Our target was a halobacterial output domain-containing protein from Natrialbaceae, or possibly one domain of it: MPDRQPDADERRPPSEEVVTAVATAFDTSPLDLTPPLYDRVDPEALDSLVRSGPNELRVQFRYNGCAVSIDGRGRTEVSPIDESARSHECEPRDD

Our starting design was an 82-residue minibinder: GPVRYRERLDEGPLSRRMRREVRLYRRLLLRAARGAIVRIRIVLEPLPRRRRPGEYLLLAEVEFAKGSVLRFDVFLRDPPPQ

Predicted starting complex, target first:
């Protein structure tokens, strides 16, 4: 029997999308993110909040040095917060 | 510790319909506040660049015990009364 399409109505939970997007932004594994998302926000409650709201709802928070934005359609945007601060690392440390 | 709801809603010219919608969002936020939240603040503001009657931005901030903050906003429309 040919496979039926997977149930496209079962979107990934917003909490899982966040972890994946942040890990991708730092070119690392979700398992390597510290602290984990649940230390910051209740993942189940975040998922419920996004799922229950209108499409134009927006949730924003900071996680792992990233600005995270999720909208009511489940679109997740992640961007690093301080890229100019990272370029300051060439400072010599001779005492 | 337990969740503390500390801020009052500014209840300016809110219709009964708008009050109900704000209450539903407050309830959802309190459900999200399991065990790690020390303060919830909710503010309802008119949109600054487009001042139209019945259009508001609900802004909420959830402060967690570890010092981080989650911000939530939603655009609300409250149609004029009959």
């Amino acid at each position: 029997m040919p496979d039926r399409q997977p149930d496209a109505d079962e979107r990934r939970p917003p909490s899982e999308e966040v972890v994946t997007a942040v890990a991708t932004a730092f070119d690392t594994s979700p398992l390597d993110l510290t602290p984990p998302l649940y230390d910051r926000v209740d993942p189940e409650a975040l998922d419920s909040l996004v799922r229950s709201g209108p499409n134009e709802l927006r949730v924003q928070f900071r996680y792992n040095g990233c600005a995270v934005s999720i909208d009511g359609r489940g679109r997740t945007e992640v961007s690093p917060i301080d890229e100019s601060a990272r370029s300051h690392e060439c400072e010599p440390r001779d005492d | 510790g337990p969740v503390r709801y500390r801020e009052r809603l500014d209840e300016g010219p809110l219709s009964r319909r708008m009050r109900r919608e704000v209450r539903l969002y407050r309830r959802l936020l309190l459900r999200a506040a399991r065990g790690a939240i020390v303060r919830i603040r909710i503010v309802l503001e008119p949109l600054p660049r487009r001042r139209r009657p019945g259009e508001y931005l609900l802004l909420a901030e959830v402060e967690f015990a570890k010092g981080s903050v989650l911000r939530f906003d939603v655009f609300l429309r409250d149609p004029p009364p009959q």

The site on the target had a strand along one side, from Arg58 to Arg62, and a helical stretch carrying Ala45, Ser48, Leu49 and Ser52. A loop from Gly53 to Leu57 joined the two, and nearby lay a largely polar patch from Tyr38 to Asp42. None of these binders was made or tested; every structure and binding effect was predicted.

The first candidate changed Tyr25 to Ala, in the binder's first helix. The starting design had no reliable placement on the target, so the tyrosine had no contacts we could trust. The binder bearing alanine was predicted to stick to the target worse than the starting design. It could not be placed either, so contacts offered no explanation, and the tyrosine stayed.

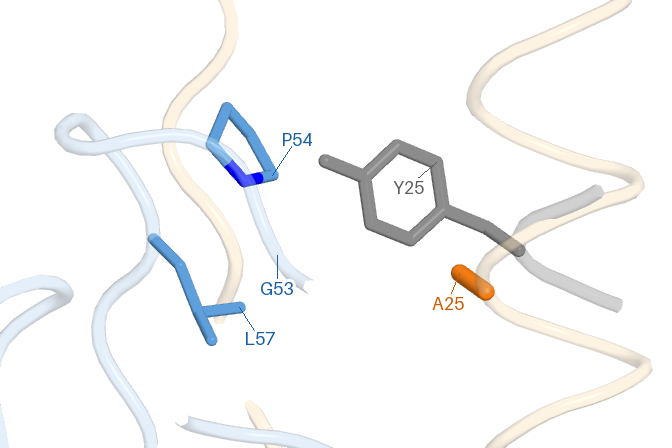
Binder Tyr25 to Ala, with the old side chain in gray, the new one in orange, and target Gly53, Pro54 and Leu57 in blue. Only one of the repeated predictions is pictured each time, with dashes for its possible hydrogen bonds; the description keeps to bonds found in a majority of the models.

Next came Phe75 to Pro, in the binder's fourth strand, again with no dependable contacts for the old residue. Predicted affinity after this substitution stood far above that of the starting design. The binder now took up a definite position, with the proline against Pro54 and Glu56 of the target's loop. Perhaps the bulky aromatic ring had kept this end of the strand from settling beside the loop. We carried Pro75 forward.

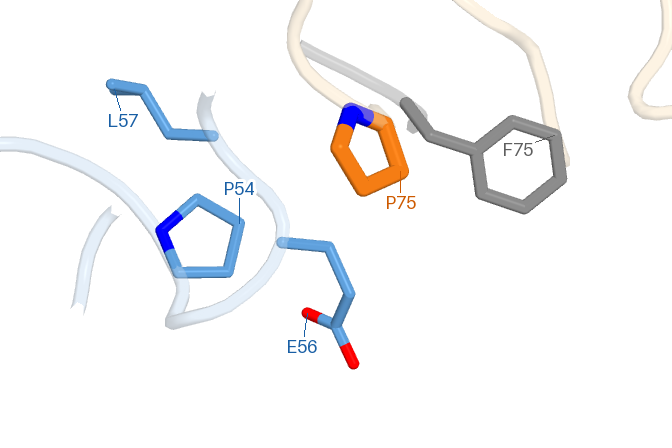
Binder Phe75 to Pro, shown with target Pro54, Glu56 and Leu57.

On that background, we had Arg34 to Lys, in a binder loop. The arginine lay against target Tyr38, Arg40, Val41 and Asp42. It hydrogen-bonded to both the side chain and backbone of Tyr38, and its own backbone bonded to that of Arg40. Taken on its own, the substitution appeared roughly neutral for predicted binding. Lysine kept the packing and the bond to Arg40 but lost those to Tyr38, suggesting that a long, positive side chain supplied most of what was useful here. Arg34 stayed.

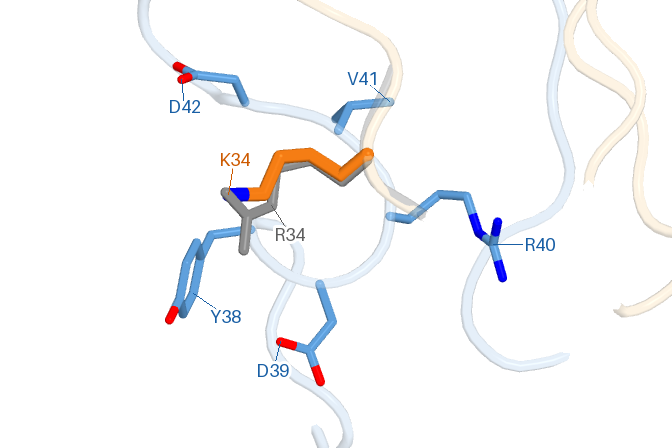
Binder Arg34 to Lys, shown with the target stretch from Tyr38 to Asp42.

Back in the binder's helix, the next substitution was Tyr25 to Gln. The tyrosine only grazed target Leu49, Ser52, Gly53, Pro54 and Leu57. In simulations of the complex, the glutamine variant was expected to bind far less favorably than the best design so far, and it no longer had a credible position on the target. The ring may have helped seat the helix in a way that a flexible, polar side chain could not, although such light contacts hardly explained so large a loss.

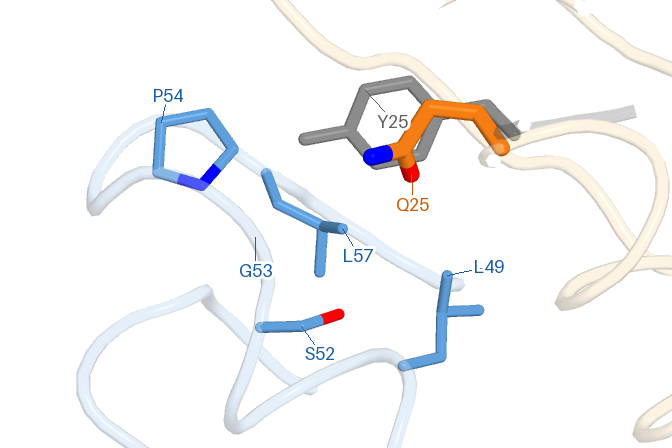
Binder Tyr25 to Gln, shown with target Leu49, Ser52, Gly53, Pro54 and Leu57.

Then came Phe72 to Val, in the binder's fourth strand, where the ring rested on a hydrophobic cluster of target Leu49, Leu57 and Val59. According to the structural model, this substitution increased binding. Valine still met target Leu57 and Val59. Elsewhere, binder Leu70 gained contact with target Val41, and binder Pro75 lost target Pro54. A compact, beta-branched side chain suits a strand, and it may have fitted more easily while keeping the patch hydrophobic. Val72 was carried forward.

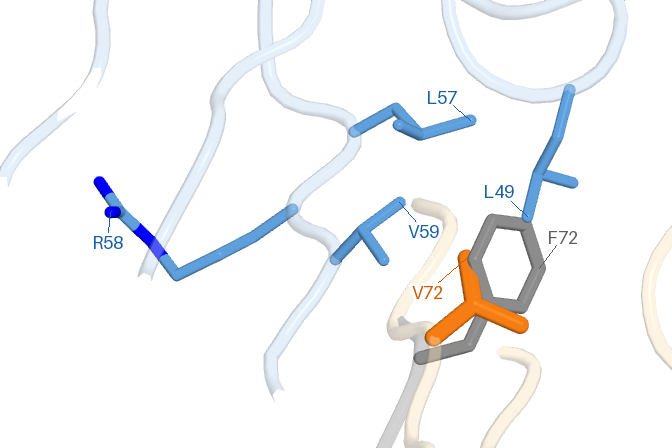
Binder Phe72 to Val, shown with target Leu49, Leu57, Arg58 and Val59.

Tyr25 to Ala then came up in this new setting. The binder's tyrosine now lay against target Leu49, Ser52 and Gly53 and hydrogen-bonded to the backbone of Ser52. The binder bearing alanine was predicted to stick far worse than the best design so far, and its placement became uncertain. A methyl group offers neither the reach of the ring nor its hydroxyl. Since glutamine had also fared badly, the likely need was for something large and aromatic.

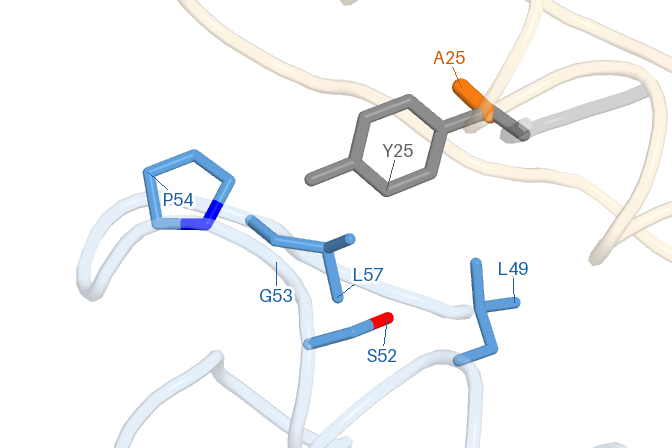
Binder Tyr25 to Ala, shown with target Leu49, Ser52, Gly53, Pro54 and Leu57.

The following candidate changed Leu70 to Arg, in the binder's fourth strand. The leucine sat against target Val41 and Phe61. Computed affinity after the change stood far below that of the best design so far, and no trustworthy arrangement of the complex emerged. A likely reason was the cost of taking a charged group out of water and putting it against two nonpolar side chains. We kept the leucine.

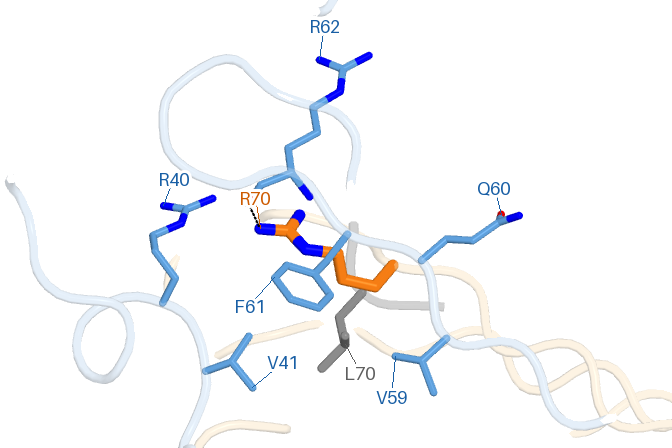
Binder Leu70 to Arg, shown with target Arg40, Val41 and Val59 through Arg62.

Next door on the binder was Val69 to Ile. This valine only brushed target Gln60, Phe61 and Arg62. By itself, the substitution appeared to make little difference to modelled binding. Isoleucine brushed the same residues, so its extra carbon probably found nothing to fill. Binder Arg34 gained a salt bridge to target Asp42, and binder Val72 reached target Leu49, but with no clear benefit. Val69 stayed.

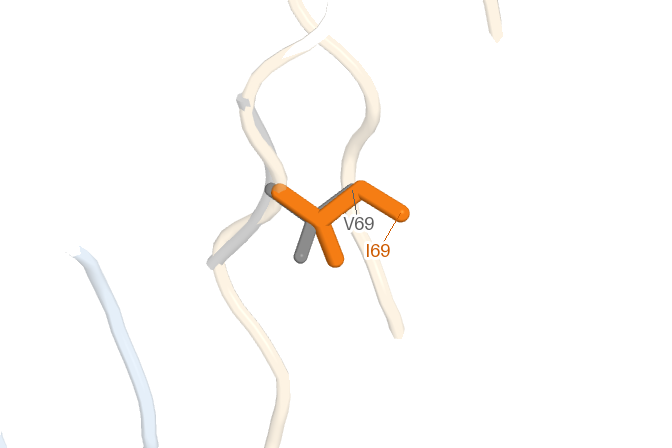
Binder Val69 to Ile, with no target residue near enough to be drawn.

We moved to a binder loop for Lys66 to Asp, a charge reversal at a residue with no lasting target contact. In simulations of the complex, the aspartate variant was predicted to bind more favorably than the best design so far. Asp66 formed a salt bridge with target Arg40. Binder Arg34 also gained a hydrogen bond to target Tyr38, while binder Tyr25 lost its packing against target Ser52. The simplest reading was that a negative charge attracted an arginine that lysine may have repelled. Asp66 was carried forward.

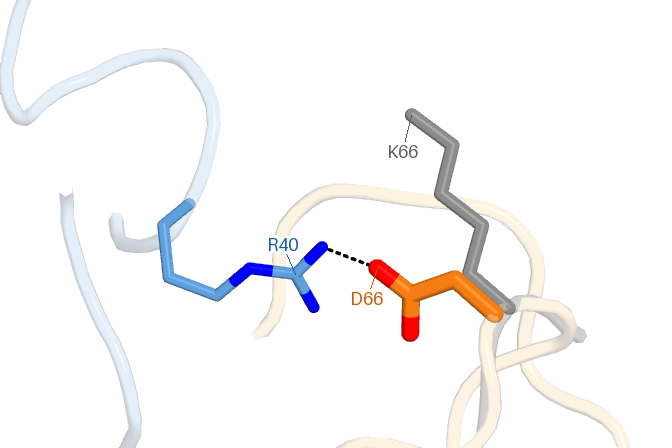
Binder Lys66 to Asp, shown with target Arg40.

Then we had Leu29 to Val, in the binder's helix, where the leucine made only glancing contact with target Leu49. According to the model, the substitution increased binding. Though smaller, valine settled against that leucine, and binder Leu28 came to rest on target Ser48. In exchange, binder Tyr25, Leu70 and Val72 lost their packing with target Leu49, Val41 and Leu57, respectively. The shorter side chain may have let the two helices sit together more comfortably. We carried Val29 forward.

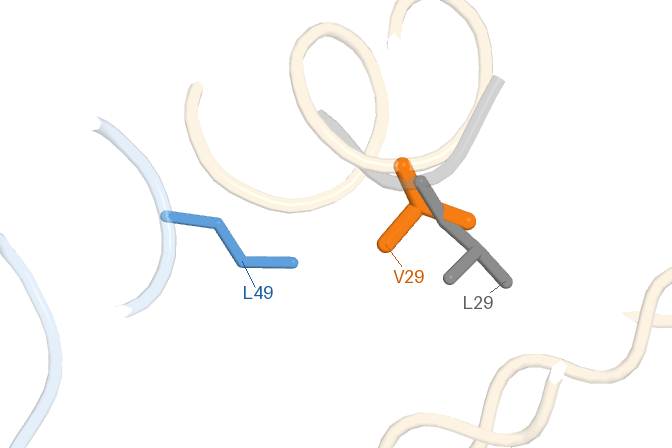
Binder Leu29 to Val, shown with target Leu49.

In the loop just beyond that binder helix came Ala33 to Trp. The alanine scarcely reached target Arg40. The binder bearing tryptophan was expected to stick less well than the best design so far. The new ring did reach target Val41, Val59 and Phe61, and binder Tyr25 regained target Leu49. But binder Ala32 lost its packing on target Ala45, as did binder Arg34 on target Asp42. The bulk may have levered its neighbors away, costing more than it added. Ala33 stayed.

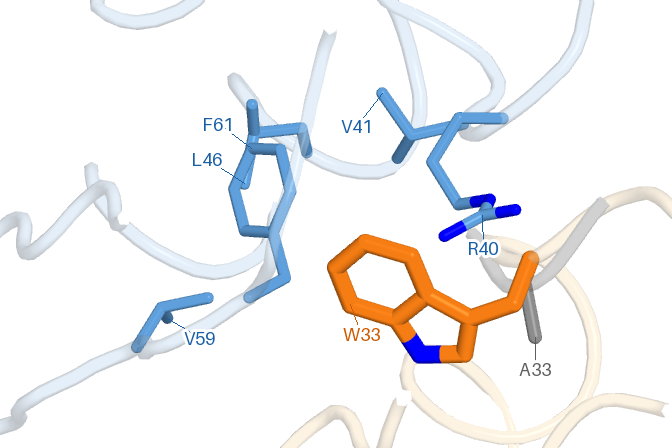
Binder Ala33 to Trp, shown with target Arg40, Val41, Leu46, Val59 and Phe61.

The next candidate changed Leu70 to Gly in the binder's strand, where the leucine now rested on target Phe61 alone. Predicted affinity fell below that of the best design so far. Glycine merely skimmed target Gln60 and Phe61, and a renewed contact between binder Tyr25 and target Leu49 did not compensate. Glycine can also loosen a strand, but together with the arginine result, this pointed to a need for a hydrophobic side chain.

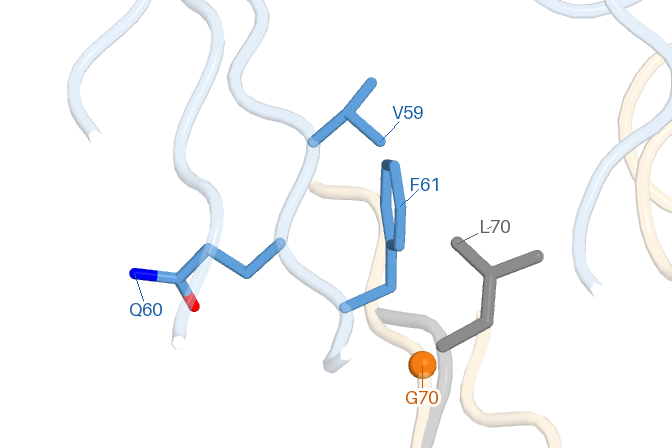
Binder Leu70 to Gly, shown with target Val59, Gln60 and Phe61.

Glu11 to Thr removed a negative charge from a binder loop, at a residue with no persistent target contact. Taken alone, it appeared about neutral for computed binding. Threonine found no partner either, presumably because this position lay outside the interface, and it was not adopted.

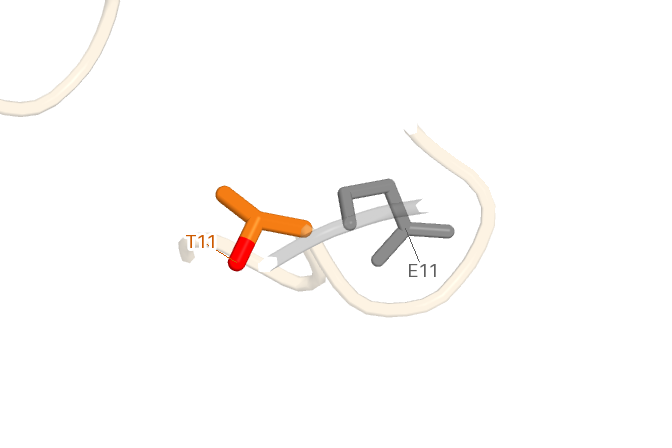
Binder Glu11 to Thr, with no target residue close enough to appear.

Val69 to Asn put a polar amide into the binder's fourth strand, where valine lightly touched target Gln60, Phe61 and Arg62. In simulations, this variant was predicted to bind about as favorably as the best design so far. Asparagine made the same faint contacts, suggesting that the position did not need to be hydrophobic. The valine remained.

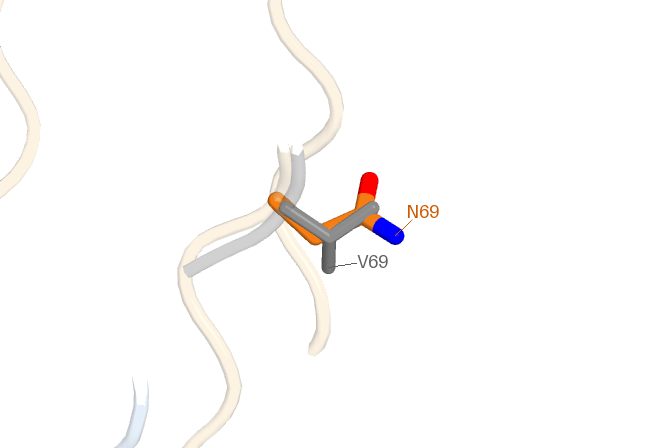
Binder Val69 to Asn, with no target residue near enough to show.

Val69 to Thr followed, keeping the branched shape but introducing a hydroxyl at the same lightly engaged binder position. According to the structural model, it left binding essentially unaffected. Threonine, too, just grazed target Gln60, Phe61 and Arg62, and was not kept. With isoleucine, asparagine and threonine all tolerated, this side chain probably faced away from the interface, as alternate residues in a strand often do.

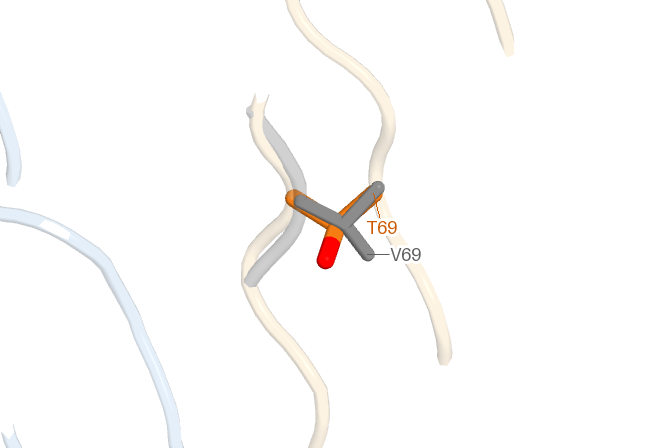
Binder Val69 to Thr, with no target residue close enough to be drawn.

Further along the binder's strand came Pro75 to Lys. The proline rested against target Glu56. The binder bearing lysine was predicted to stick about as well as the best design so far. Lysine kept that contact and added a backbone hydrogen bond with the same glutamate, to no clear advantage. So the earlier gain here probably owed more to removing phenylalanine than to the rigidity of proline. Pro75 stayed.

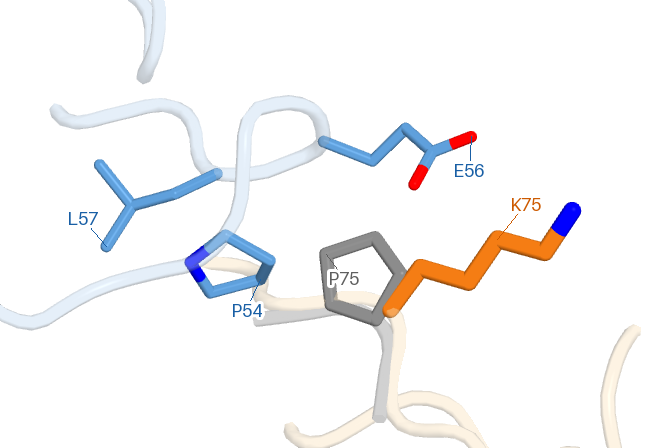
Binder Pro75 to Lys, shown with target Pro54, Glu56 and Leu57.

Next was Val72 to Ser, where the binder's valine by now lay against target Leu49 and Val59. Modelled affinity after the substitution stood below that of the best design so far. Serine kept target Val59 and hydrogen-bonded to the backbone of target Arg58, but lost Leu49. Binder Tyr25 picked up that leucine while losing its bond to target Ser52 and its contact with target Gly53. A new hydrogen bond apparently could not replace a compact hydrophobic fit, and we kept the valine.

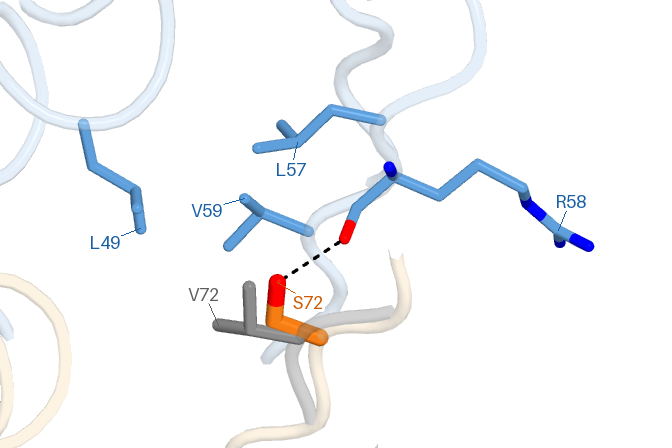
Binder Val72 to Ser, shown with target Leu49, Leu57, Arg58 and Val59.

Val74 to Tyr enlarged a residue in the same binder strand that leaned on target Pro54. On its own, it appeared roughly neutral for predicted binding. The ring spread across target Gly53, Pro54 and Leu57. However, binder Tyr25 lost its bond to target Ser52 and its contact with Gly53, and binder Ala32 lost target Ala45. Gains and losses may have cancelled, and Val74 stayed.

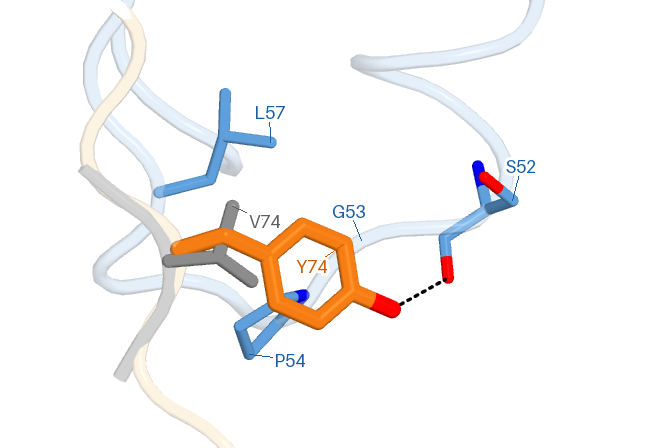
Binder Val74 to Tyr, shown with target Ser52, Gly53, Pro54 and Leu57.

The best design overall therefore combined Phe75 to Pro, Phe72 to Val, Lys66 to Asp and Leu29 to Val. It ranked far above the start in predicted binding, and its interface was modelled with confidence.

Its sequence was: GPVRYRERLDEGPLSRRMRREVRLYRRLVLRAARGAIVRIRIVLEPLPRRRRPGEYLLLAEVEFADGSVLRVDVPLRDPPPQ

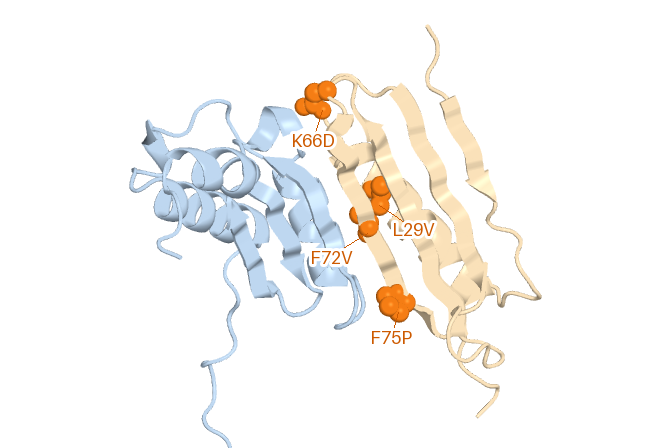
The whole final complex, with the target in pale blue, the binder in pale orange, and side chains that differ from the start as orange spheres.

So what did this target want? The predictions favored a binder strand paired with the target's own, through backbone hydrogen bonds from binder Arg71 and Asp73 to target Gln60 and Arg58. On that binder strand, they favored a hydrophobic leucine at 70 against target Phe61, a compact valine at 72 against target Leu49 and Val59, and proline or lysine at 75 beside target Glu56.

In the binder's helix, they favored tyrosine at 25, reaching target Ser52 and Gly53, and a small hydrophobic valine at 29 against target Leu49. In the binder's loops, they favored a negative charge at 66 opposite target Arg40, and accepted either arginine or lysine at 34. Binder positions 11, 69 and 74 tolerated what was tried.

The choices to avoid in the binder, according to the predictions, were large aromatic residues at 33, 72 and 75, alanine or glutamine at 25, arginine or glycine at 70, and serine at 72.